The target was a YcfA family protein.

Target sequence: MKLPVLKAKDVIATLEKLGFQVDHVTGSHYIMRHPDGRRAVVPCHANKDVKQGVLRSIIRQAGINLEEFKKLV

Starting antibody Fv, numbered sequentially along each chain: VH: QVQLVESGGGVVRPGRSLRLSCAASGFTFSDYDMNWVRQAPGKGLEWVAYIMFTGRLIYYRDSVKGRFTISRDDSKNTLYLQMNSLRTEDTAVYYCARRDLYSSDDEDGEDGLRVWGLGTTVTVSS VL: DIVMTQSPLSLSVTPGEPASISCRSSQSLVDSEGDNFLDWYLQKPGHSPQLLIYLASNRASGVPDRFSGSGSGTEYTLKISRVEAEDVGVYYCMQRLQGPLTFGQGTKLEIK

Backbone model:
């Protein structure tokens, strides 16, 4: 399974296309929420790119599969 | 050369408005969260407002909420602070500051309020 | 709001001697990954603030190694191992964990 290499801004933009909105920031994490109650945490701290494991977790939090996520990137 | 330059300060009477600008150069402005920080004469630093790099998230200190509006125009590399209903307690030097959250993991990748402007002075007096 | 309390508010130091400034927060500044979102800034007379220490203990680029930061949770310390004339100014701690961002009151450092 190959995840794309994305910066935090790309992940945020993709989540926004899915209907998530930035709710608040805590430390180096943007907390994103969907009107249906889903929550995604996008870390921006100390990394150029979002780590693969973290991106996989974000995709899981968004409630979609990798194929659908990649189409929105 | 990374640089922030504020302008738009001046002397005004209470109840009037001013619009501050912060011109950014030497970096990709649209990648950075931005802040306004002020300092009253002889006093400490006081955070005023924050805007996310997307513009979607905005915070204000309670004392300016409803009177001040932070905004950004990425096409002009400029941060703004619209200050309405000014009060004498708003008298201060106003700084813009860049929040570094998108730094690379190289040795120059740092965090915090890394870049500060020179400040612009706002005086609110009768 | 997270209240930041600095101590002392004024400090007079003989050149070459150490200095220490404390900062206490009204709640923990540690995020879920264990990082401490506490910065230290110096404002030299007539200048804009400049970052000295980020995330409690990391020196910003160009900051001399006589400056060090430490602490965790709610208590933080900035140390200067040997104060020099150029270190004169007002030192601020600031929390960056959550909005609204908040500064300590400032500590004015002077040379005896």
């Amino acid at each position: 399974m190959k995840l794309p290499v994305l910066k935090a801004k790309d992940v945020i933009a993709t989540l926004e296309k899915l209907g998530f909105q930035v709710d608040h920031v805590t430390g180096s994490h943007y907390i994103m929420r969907h009107p249906d109650g889903r929550r995604a945490v996008v870390p921006c701290h100390a990394n150029k790119d979002v780590k693969q494991g973290v991106l996989r977790s974000i995709i899981r939090q968004a409630g979609i599969n990798l194929e659908e996520f990649k189409k929105l990137v | 050369q990374v640089q922030l330059v504020e302008s738009g300060g001046g002397v005004v009477r209470p109840g009037r408005s001013l619009r501050l600008s912060c011109a950014a150069s030497g970096f990709t402005f649209s990648d950075y969260d931005m802040n306004w920080v002020r300092q009253a004469p002889g006093k400490g630093l006081e955070w005023v407002a924050y805007i996310m790099f997307t513009g979607r998230l905005i915070y204000y200190r309670d004392s300016v909420k409803g009177r001040f509006t932070i905004s950004r125009d990425d096409s002009k590399n400029t941060l703004y602070l619209q200050m309405n209903s000014l009060r004498t307690e708003d008298t201060a030097v106003y700084y813009c500051a860049r929040r570094d959250l998108y730094s690379s993991d190289d040795e120059d990748g740092e965090d915090g309020l890394r870049v500060w402007g020179l400040g612009t002075t706002v005086t609110v007096s009768s | 709001d997270i209240v930041m309390t600095q101590s002392p508010l004024s400090l007079s130091v003989t050149p070459g001697e150490p200095a220490s400034i404390s900062c206490r927060s009204s709640q923990s500044l540690v995020d879920s990954e264990g990082d401490n979102f506490l910065d230290w800034y110096l404002q030299k007379p007539g200048h804009s603030p400049q970052l000295l220490i980020y995330l409690a203990s990391n020196r910003a680029s160009g900051v001399p190694d006589r400056f060090s930061g430490s602490g965790s949770g709610t208590e933080y310390t900035l140390k200067i191992s040997r104060v020099e004339a150029e270190d004169v100014g007002v030192y601020y701690c600031m929390q960056r964990l959550q909005g609204p961002l908040t500064f300590g009151q400032g500590t004015k450092l002077e040379i005896k």

All structures and effects on binding described here were computed by a prediction model, and none was measured in a laboratory.

## Variant 1

Light Glu33, in CDR-L1, was changed to Asp. The glutamate had rested against target His29 and hydrogen-bonded to it. Relative to the starting design, the first reference, the edit was predicted to be neutral for binding. The shorter aspartate only grazed His29, while heavy Asp31 gained contact with target Asn47. The hydrogen bond therefore seemed dispensable, but the edit was not kept.

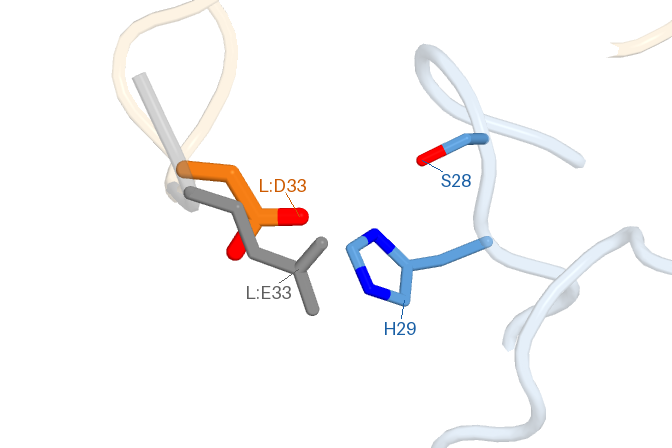
Light Glu33 to Asp beside target Ser28 and His29, with the old side chain gray, the new one orange and target residues blue. The close-ups each come from a single predicted structure, whose polar contacts are dashed; the discussion ignores those that don't recur across predictions.

## Variant 2

Heavy Tyr50, whose ring in CDR-H2 lay against target Val25, was changed to Leu. For this variant, predicted affinity fell relative to the reference. Leucine made no lasting contact with the target, and a new hydrogen bond from the heavy Ser30 backbone to target Lys9 did not compensate. Although hydrophobic, leucine probably lacked the reach to cover the valine.

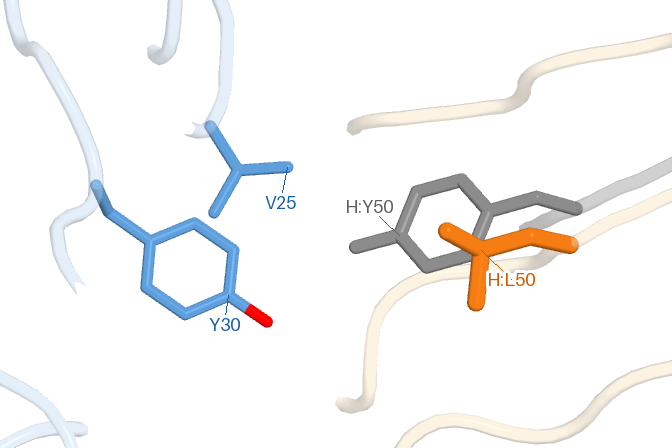
Heavy Tyr50 to Leu, with target Val25 and Tyr30.

## Variant 3

Heavy Ser104, a CDR-H3 residue with no consistent target contact, was changed to Phe. Modelled binding went down. The ring found no partner either, although heavy Phe53 now met target Ala46, and heavy Leu101 and Tyr102 reached target His45. These contacts did not explain the loss.

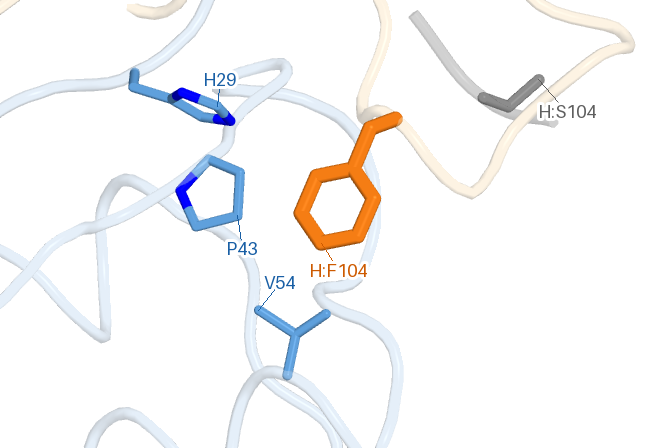
Heavy Ser104 to Phe, with the old binder overlaid on the new pose and target His29, Pro43 and Val54 drawn.

## Variant 4

Two CDR-L1 edits were combined: light Ser32 to Ile and light Glu33 to Asp. The serine had made no stable contact, whereas the glutamate had engaged target His29. The pair was predicted to benefit binding, and this variant became the reference.

Ile32 had no regular partner in this model, and Asp33 brushed target Ser28 and His29. Elsewhere, heavy Asp31 touched and hydrogen-bonded to target Asn47, and heavy Phe53 met target Ala46. Since the aspartate alone had been neutral, the gain presumably required the isoleucine, either by itself or in combination.

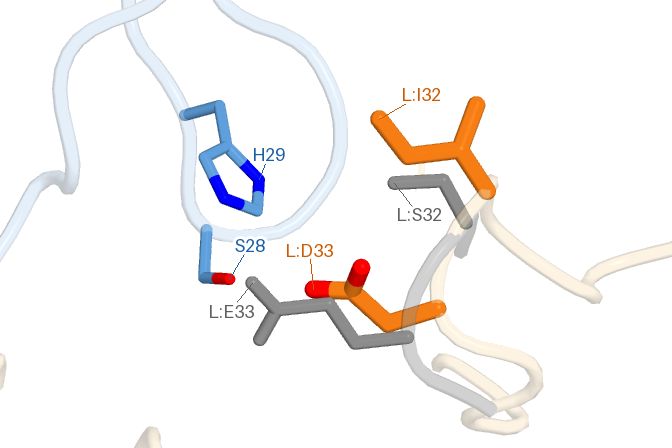
Light Ser32 to Ile and Glu33 to Asp, with target Ser28 and His29.

## Variant 5

Light Phe37, in CDR-L1, was changed to Leu. Its ring had covered Gly27 and Ser28 in a target loop. Predicted affinity for the target fell sharply. Leucine retained only the Gly27 contact, though heavy Asp33 gained packing against target Tyr30. Small residues leave a loop's backbone exposed, and a flat ring probably covered that surface better than a branched side chain could.

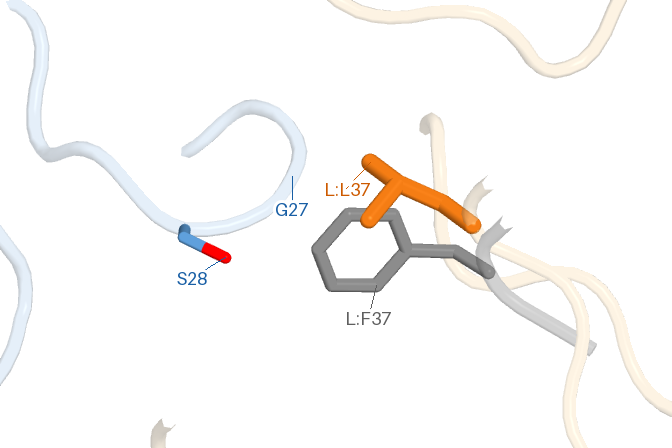
Light Phe37 to Leu, with target Gly27 and Ser28.

## Variant 6

Heavy Leu57, in CDR-H2, was changed to Gln. The leucine had nestled against Val22, His24 and Val25 along a target strand. With this edit, computed binding went down steeply. The complex could not be modelled with confidence, so no new contacts could be assigned. A polar amide was plausibly a poor match for a patch containing two valines.

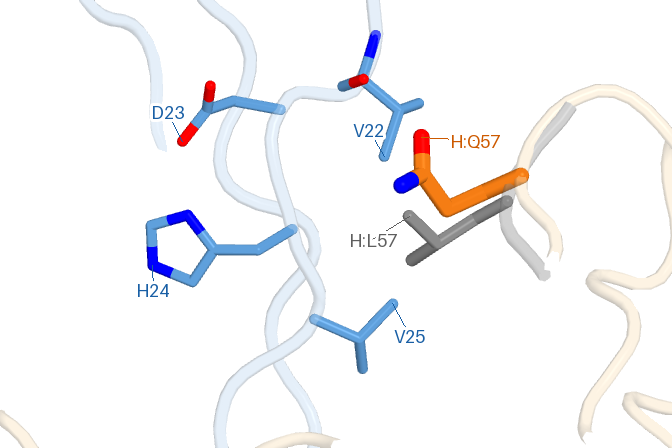
Heavy Leu57 to Gln, with target Val22, Asp23, His24 and Val25.

## Variant 7

Heavy Leu101, in CDR-H3, was changed to Tyr. In the reference it had touched target Cys44 and His45, with a hydrogen bond from its backbone to the histidine. The edit was predicted to be beneficial and was carried forward.

Tyrosine kept both packing contacts without the backbone bond. Heavy Asp105 gained a salt bridge to target Lys51, while heavy Asp31 lost its hydrogen bond to target Asn47. The broader ring may have fitted this target loop better, or helped to position the rest of CDR-H3.

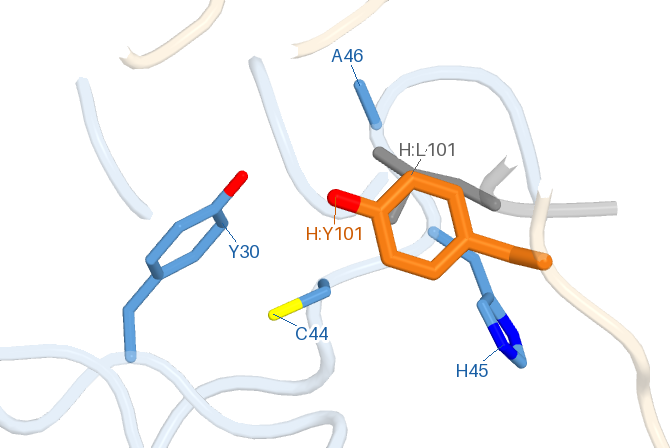
Heavy Leu101 to Tyr, with target Tyr30, Cys44, His45 and Ala46.

## Variant 8

Heavy Phe53 to Trp, in CDR-H2, was paired with heavy Asp108 to Lys, in CDR-H3. The phenylalanine had sat among target Lys9, Ile12, Tyr30 and Ala46, and the aspartate had formed a salt bridge with target Lys48. For this variant, expected affinity fell.

Tryptophan added a hydrogen bond to Tyr30 but lost Ile12, and the new lysine had no stable partner. An oversized ring, the charge reversal near Lys48, or both could have been responsible, as neither edit was tried alone.

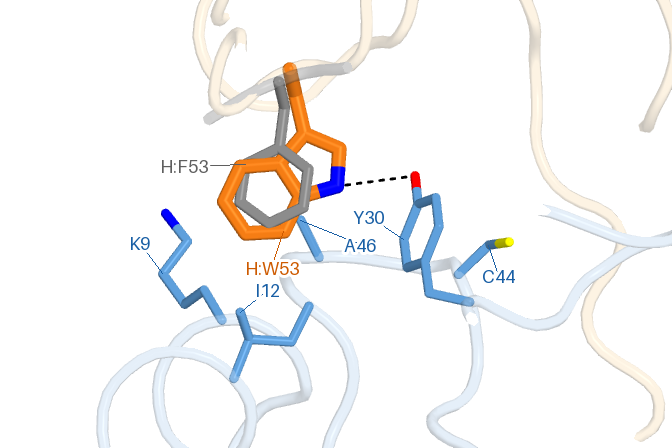
Heavy Phe53 to Trp, with target Lys9, Ile12, Tyr30, Cys44 and Ala46.

## Variant 9

Light Arg96, a CDR-L3 residue that only skimmed target Gly27, was changed to Thr. Modelled binding went up, and the variant became the reference.

Threonine made the same marginal contact. Heavy Ser103 replaced heavy Tyr101 against target His45, heavy Arg99 lost its hydrogen bond to the Gly27 backbone, and light Ile32 lost a contact it had by then made with target His29. These shifts did not readily explain the gain, although a smaller, uncharged residue may have let the neighboring loops settle more comfortably.

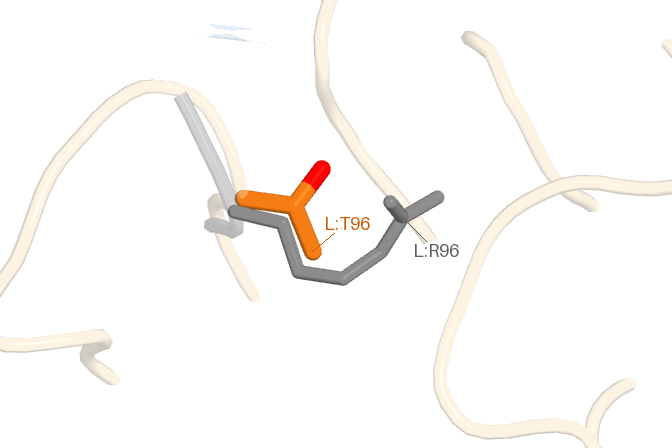
Light Arg96 to Thr, with no target residue near enough to be drawn.

## Variant 10

Heavy Asp106, in CDR-H3, was changed to Leu. It had lain against target Lys48 and formed a salt bridge with it. The edit was predicted to be neutral and was not retained. Leucine touched both Lys48 and target Lys51. Lysine has a long hydrocarbon stem, so nonpolar packing may have offset the lost charge pair.

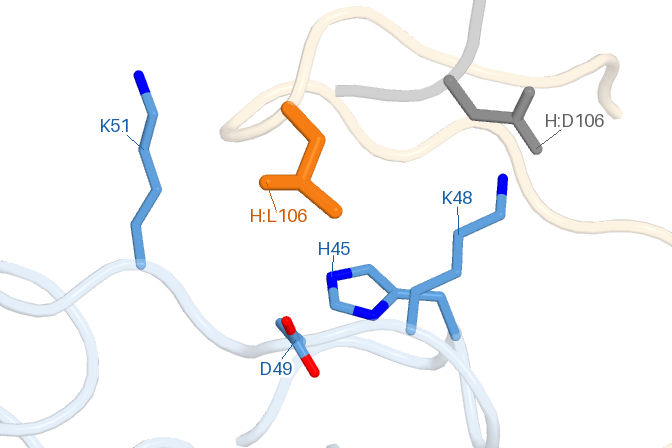
Heavy Asp106 to Leu, with the old binder overlaid on the new pose and target His45, Lys48, Asp49 and Lys51 drawn.

## Variant 11

Heavy Met52, seated in CDR-H2 against target Val22 and Tyr30, was changed to Phe. Predicted affinity fell far below that of the reference. The ring kept both partners, but heavy Tyr50 and Leu57 lost target Val25, and heavy Arg56 no longer packed against target Glu16. A rigid ring in place of flexible methionine probably pushed its neighbors away from the target.

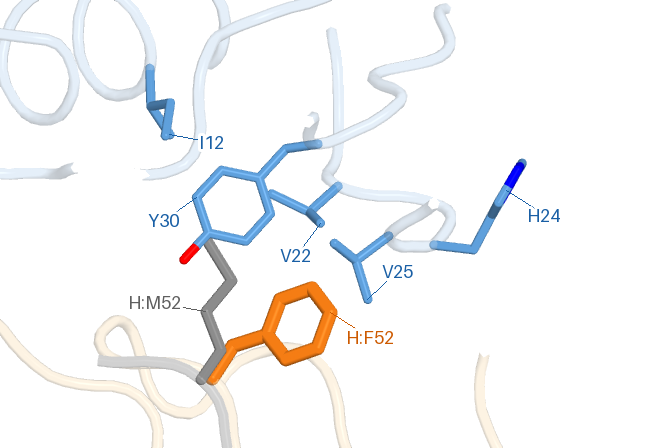
Heavy Met52 to Phe, with target Ile12, Val22, His24, Val25 and Tyr30.

## Variant 12

Heavy Ser103, which touched target His45 from CDR-H3, was changed to Asp. Computed binding stayed put, and the reference stood. Aspartate kept that contact, added a hydrogen bond to His45 and formed a close salt bridge with target Lys48. The cost of stripping water from charged groups may have cancelled the benefit.

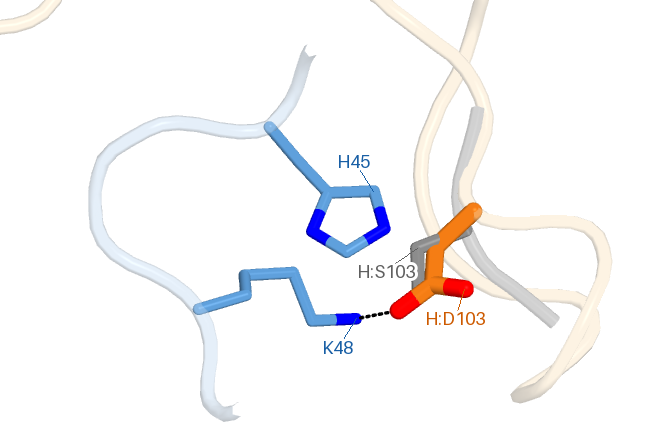
Heavy Ser103 to Asp, with target His45 and Lys48.

## Variant 13

Heavy Ser104, by now in glancing contact with target Lys51, was changed to Tyr. Relative to the reference, the edit was modelled as neutral, and serine remained. Like phenylalanine earlier, tyrosine found no lasting partner, suggesting that the target offered a ring nothing here. The contacts did not show why it was better tolerated, and the reference had changed in between.

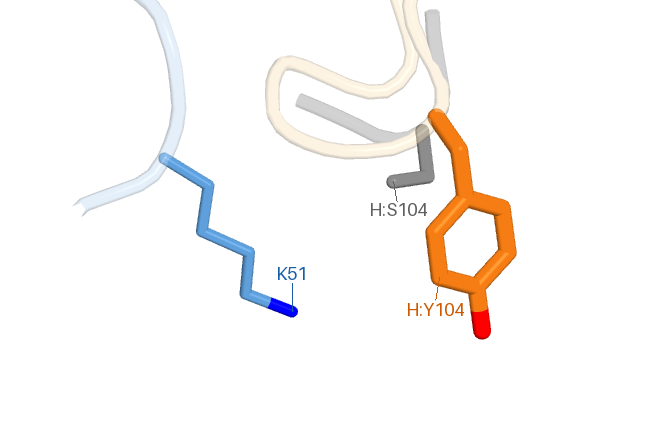
Heavy Ser104 to Tyr, with target Lys51.

## Variant 14

Heavy Tyr101, now lying against target Ser28 and Cys44, was changed to Arg. For this variant, predicted affinity fell. Arginine kept Cys44 and hydrogen-bonded to the target Gly27 backbone, but lost Ser28. Tyrosine had thus outranked both leucine and arginine, which suggested a preference for an aromatic face over hydrophobicity or length alone.

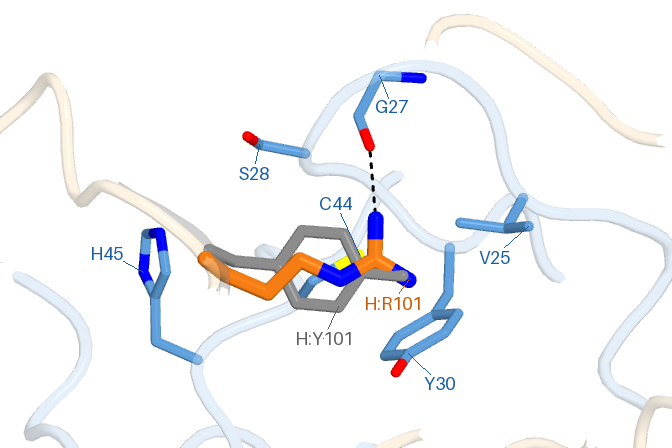
Heavy Tyr101 to Arg, with target residues including Gly27, Ser28, Cys44 and His45.

## Variant 15

Heavy Tyr59, in CDR-H2, was changed to Arg. It had leaned on target Val25 and hydrogen-bonded to its backbone. Modelled binding held about steady, and tyrosine was kept.

Arginine bonded to the backbone of target Asp23 instead. Heavy Tyr50 and Leu57 lost Val25, while heavy Asp33 and Met52 gained packing against target Tyr30 and Ile12, respectively. Either long hydrogen-bond donor could apparently engage this strand, with gains and losses roughly balancing.

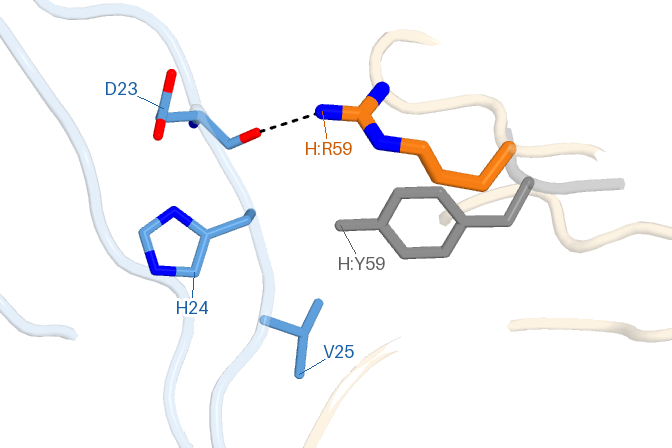
Heavy Tyr59 to Arg, with target Asp23, His24 and Val25.

## Variant 16

Heavy Asp105, a CDR-H3 residue resting against target Lys51, was changed to Trp. The edit was predicted to be neutral for binding and was set aside. Tryptophan touched the same lysine. That such different side chains fared alike suggested a permissive, probably exposed position.

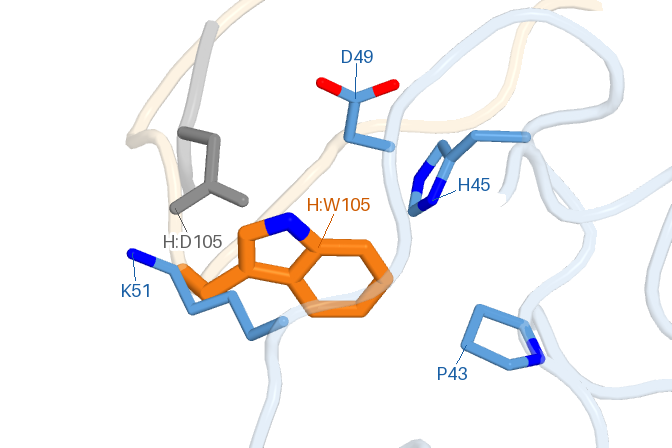
Heavy Asp105 to Trp, with the old binder overlaid on the new pose and target Pro43, His45, Asp49 and Lys51 drawn.

## Variant 17

Light Leu97, in CDR-L3, was changed to Val. Its backbone had hydrogen-bonded to that of target Gly27. Expected affinity stayed level, leaving the reference unchanged. Valine preserved the bond and added one from its backbone to target Thr26, while light Asp33 bonded to target His29. A contact made through the main chain probably depended little on which aliphatic side chain was attached.

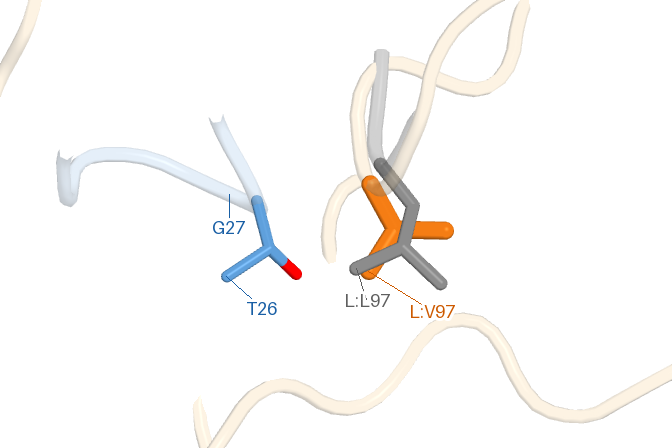
Light Leu97 to Val, with target Thr26 and Gly27.

## Variant 18

Heavy Asp33, which hydrogen-bonded to target Tyr30 from CDR-H1, was changed to Asn. Predicted binding went down by a large margin. Asparagine still bonded to Tyr30, heavy Tyr50 lost target Val25, and light Asp33 gained a hydrogen bond to target His29. These small shifts hardly accounted for the drop. The charged carboxylate may have been a stronger acceptor, or may have organized nearby binder side chains.

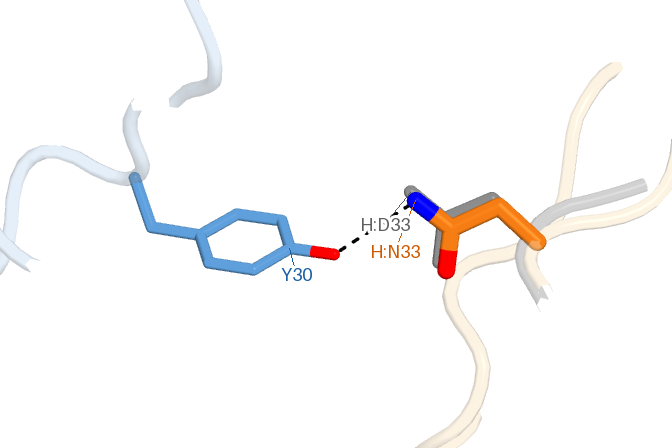
Heavy Asp33 to Asn, with target Tyr30.

## The resulting design

The best design was variant 9, which carried light Ser32 to Ile, light Glu33 to Asp, light Arg96 to Thr and heavy Leu101 to Tyr. It was predicted to bind far better than the starting design, and its interface was modelled with confidence.

Final sequence: VH: QVQLVESGGGVVRPGRSLRLSCAASGFTFSDYDMNWVRQAPGKGLEWVAYIMFTGRLIYYRDSVKGRFTISRDDSKNTLYLQMNSLRTEDTAVYYCARRDYYSSDDEDGEDGLRVWGLGTTVTVSS VL: DIVMTQSPLSLSVTPGEPASISCRSSQSLVDIDGDNFLDWYLQKPGHSPQLLIYLASNRASGVPDRFSGSGSGTEYTLKISRVEAEDVGVYYCMQTLQGPLTFGQGTKLEIK

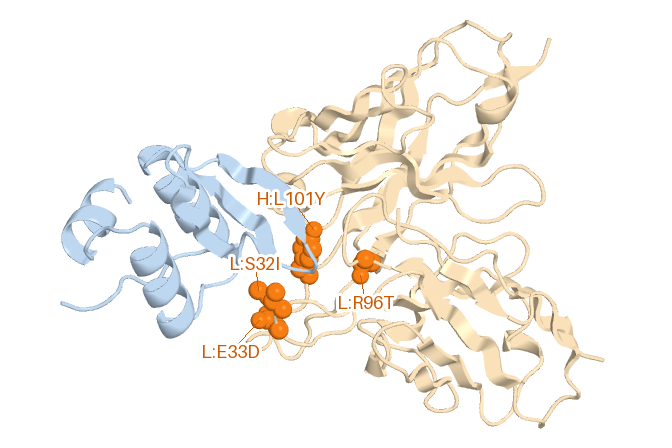
The whole final complex, with the target pale blue, the binder pale orange and side chains that differ from the start as orange spheres.

## What the target favored

The predictions favored a closely fitted hydrophobic surface over target Val22, Val25 and Tyr30: an aromatic ring at heavy 50, flexible methionine at heavy 52 and leucine at heavy 57, with aspartate at heavy 33 bonding to Tyr30. Beside these, heavy Phe53 reached target Ile12, and heavy Asp31 and Arg56 paired with target Lys9 and Glu16, although those two binder residues were never edited.

Against the target loops, the models preferred aromatic rings at light 37 and heavy 101, and retained a backbone hydrogen bond from light 97 to target Gly27. They also favored threonine over arginine at light 96, and light Ile32 together with Asp33, despite little direct contact. Heavy 59 accepted either tyrosine or arginine, and heavy 103, 105 and 106 tolerated the edits tried without benefiting.

The edits most clearly to avoid, by these predictions, were removing the charge at heavy 33, introducing a ring at heavy 52, making heavy 57 polar and removing the ring at light 37. Smaller penalties followed leucine at heavy 50, arginine at heavy 101, phenylalanine at heavy 104, and heavy Trp53 combined with heavy Lys108.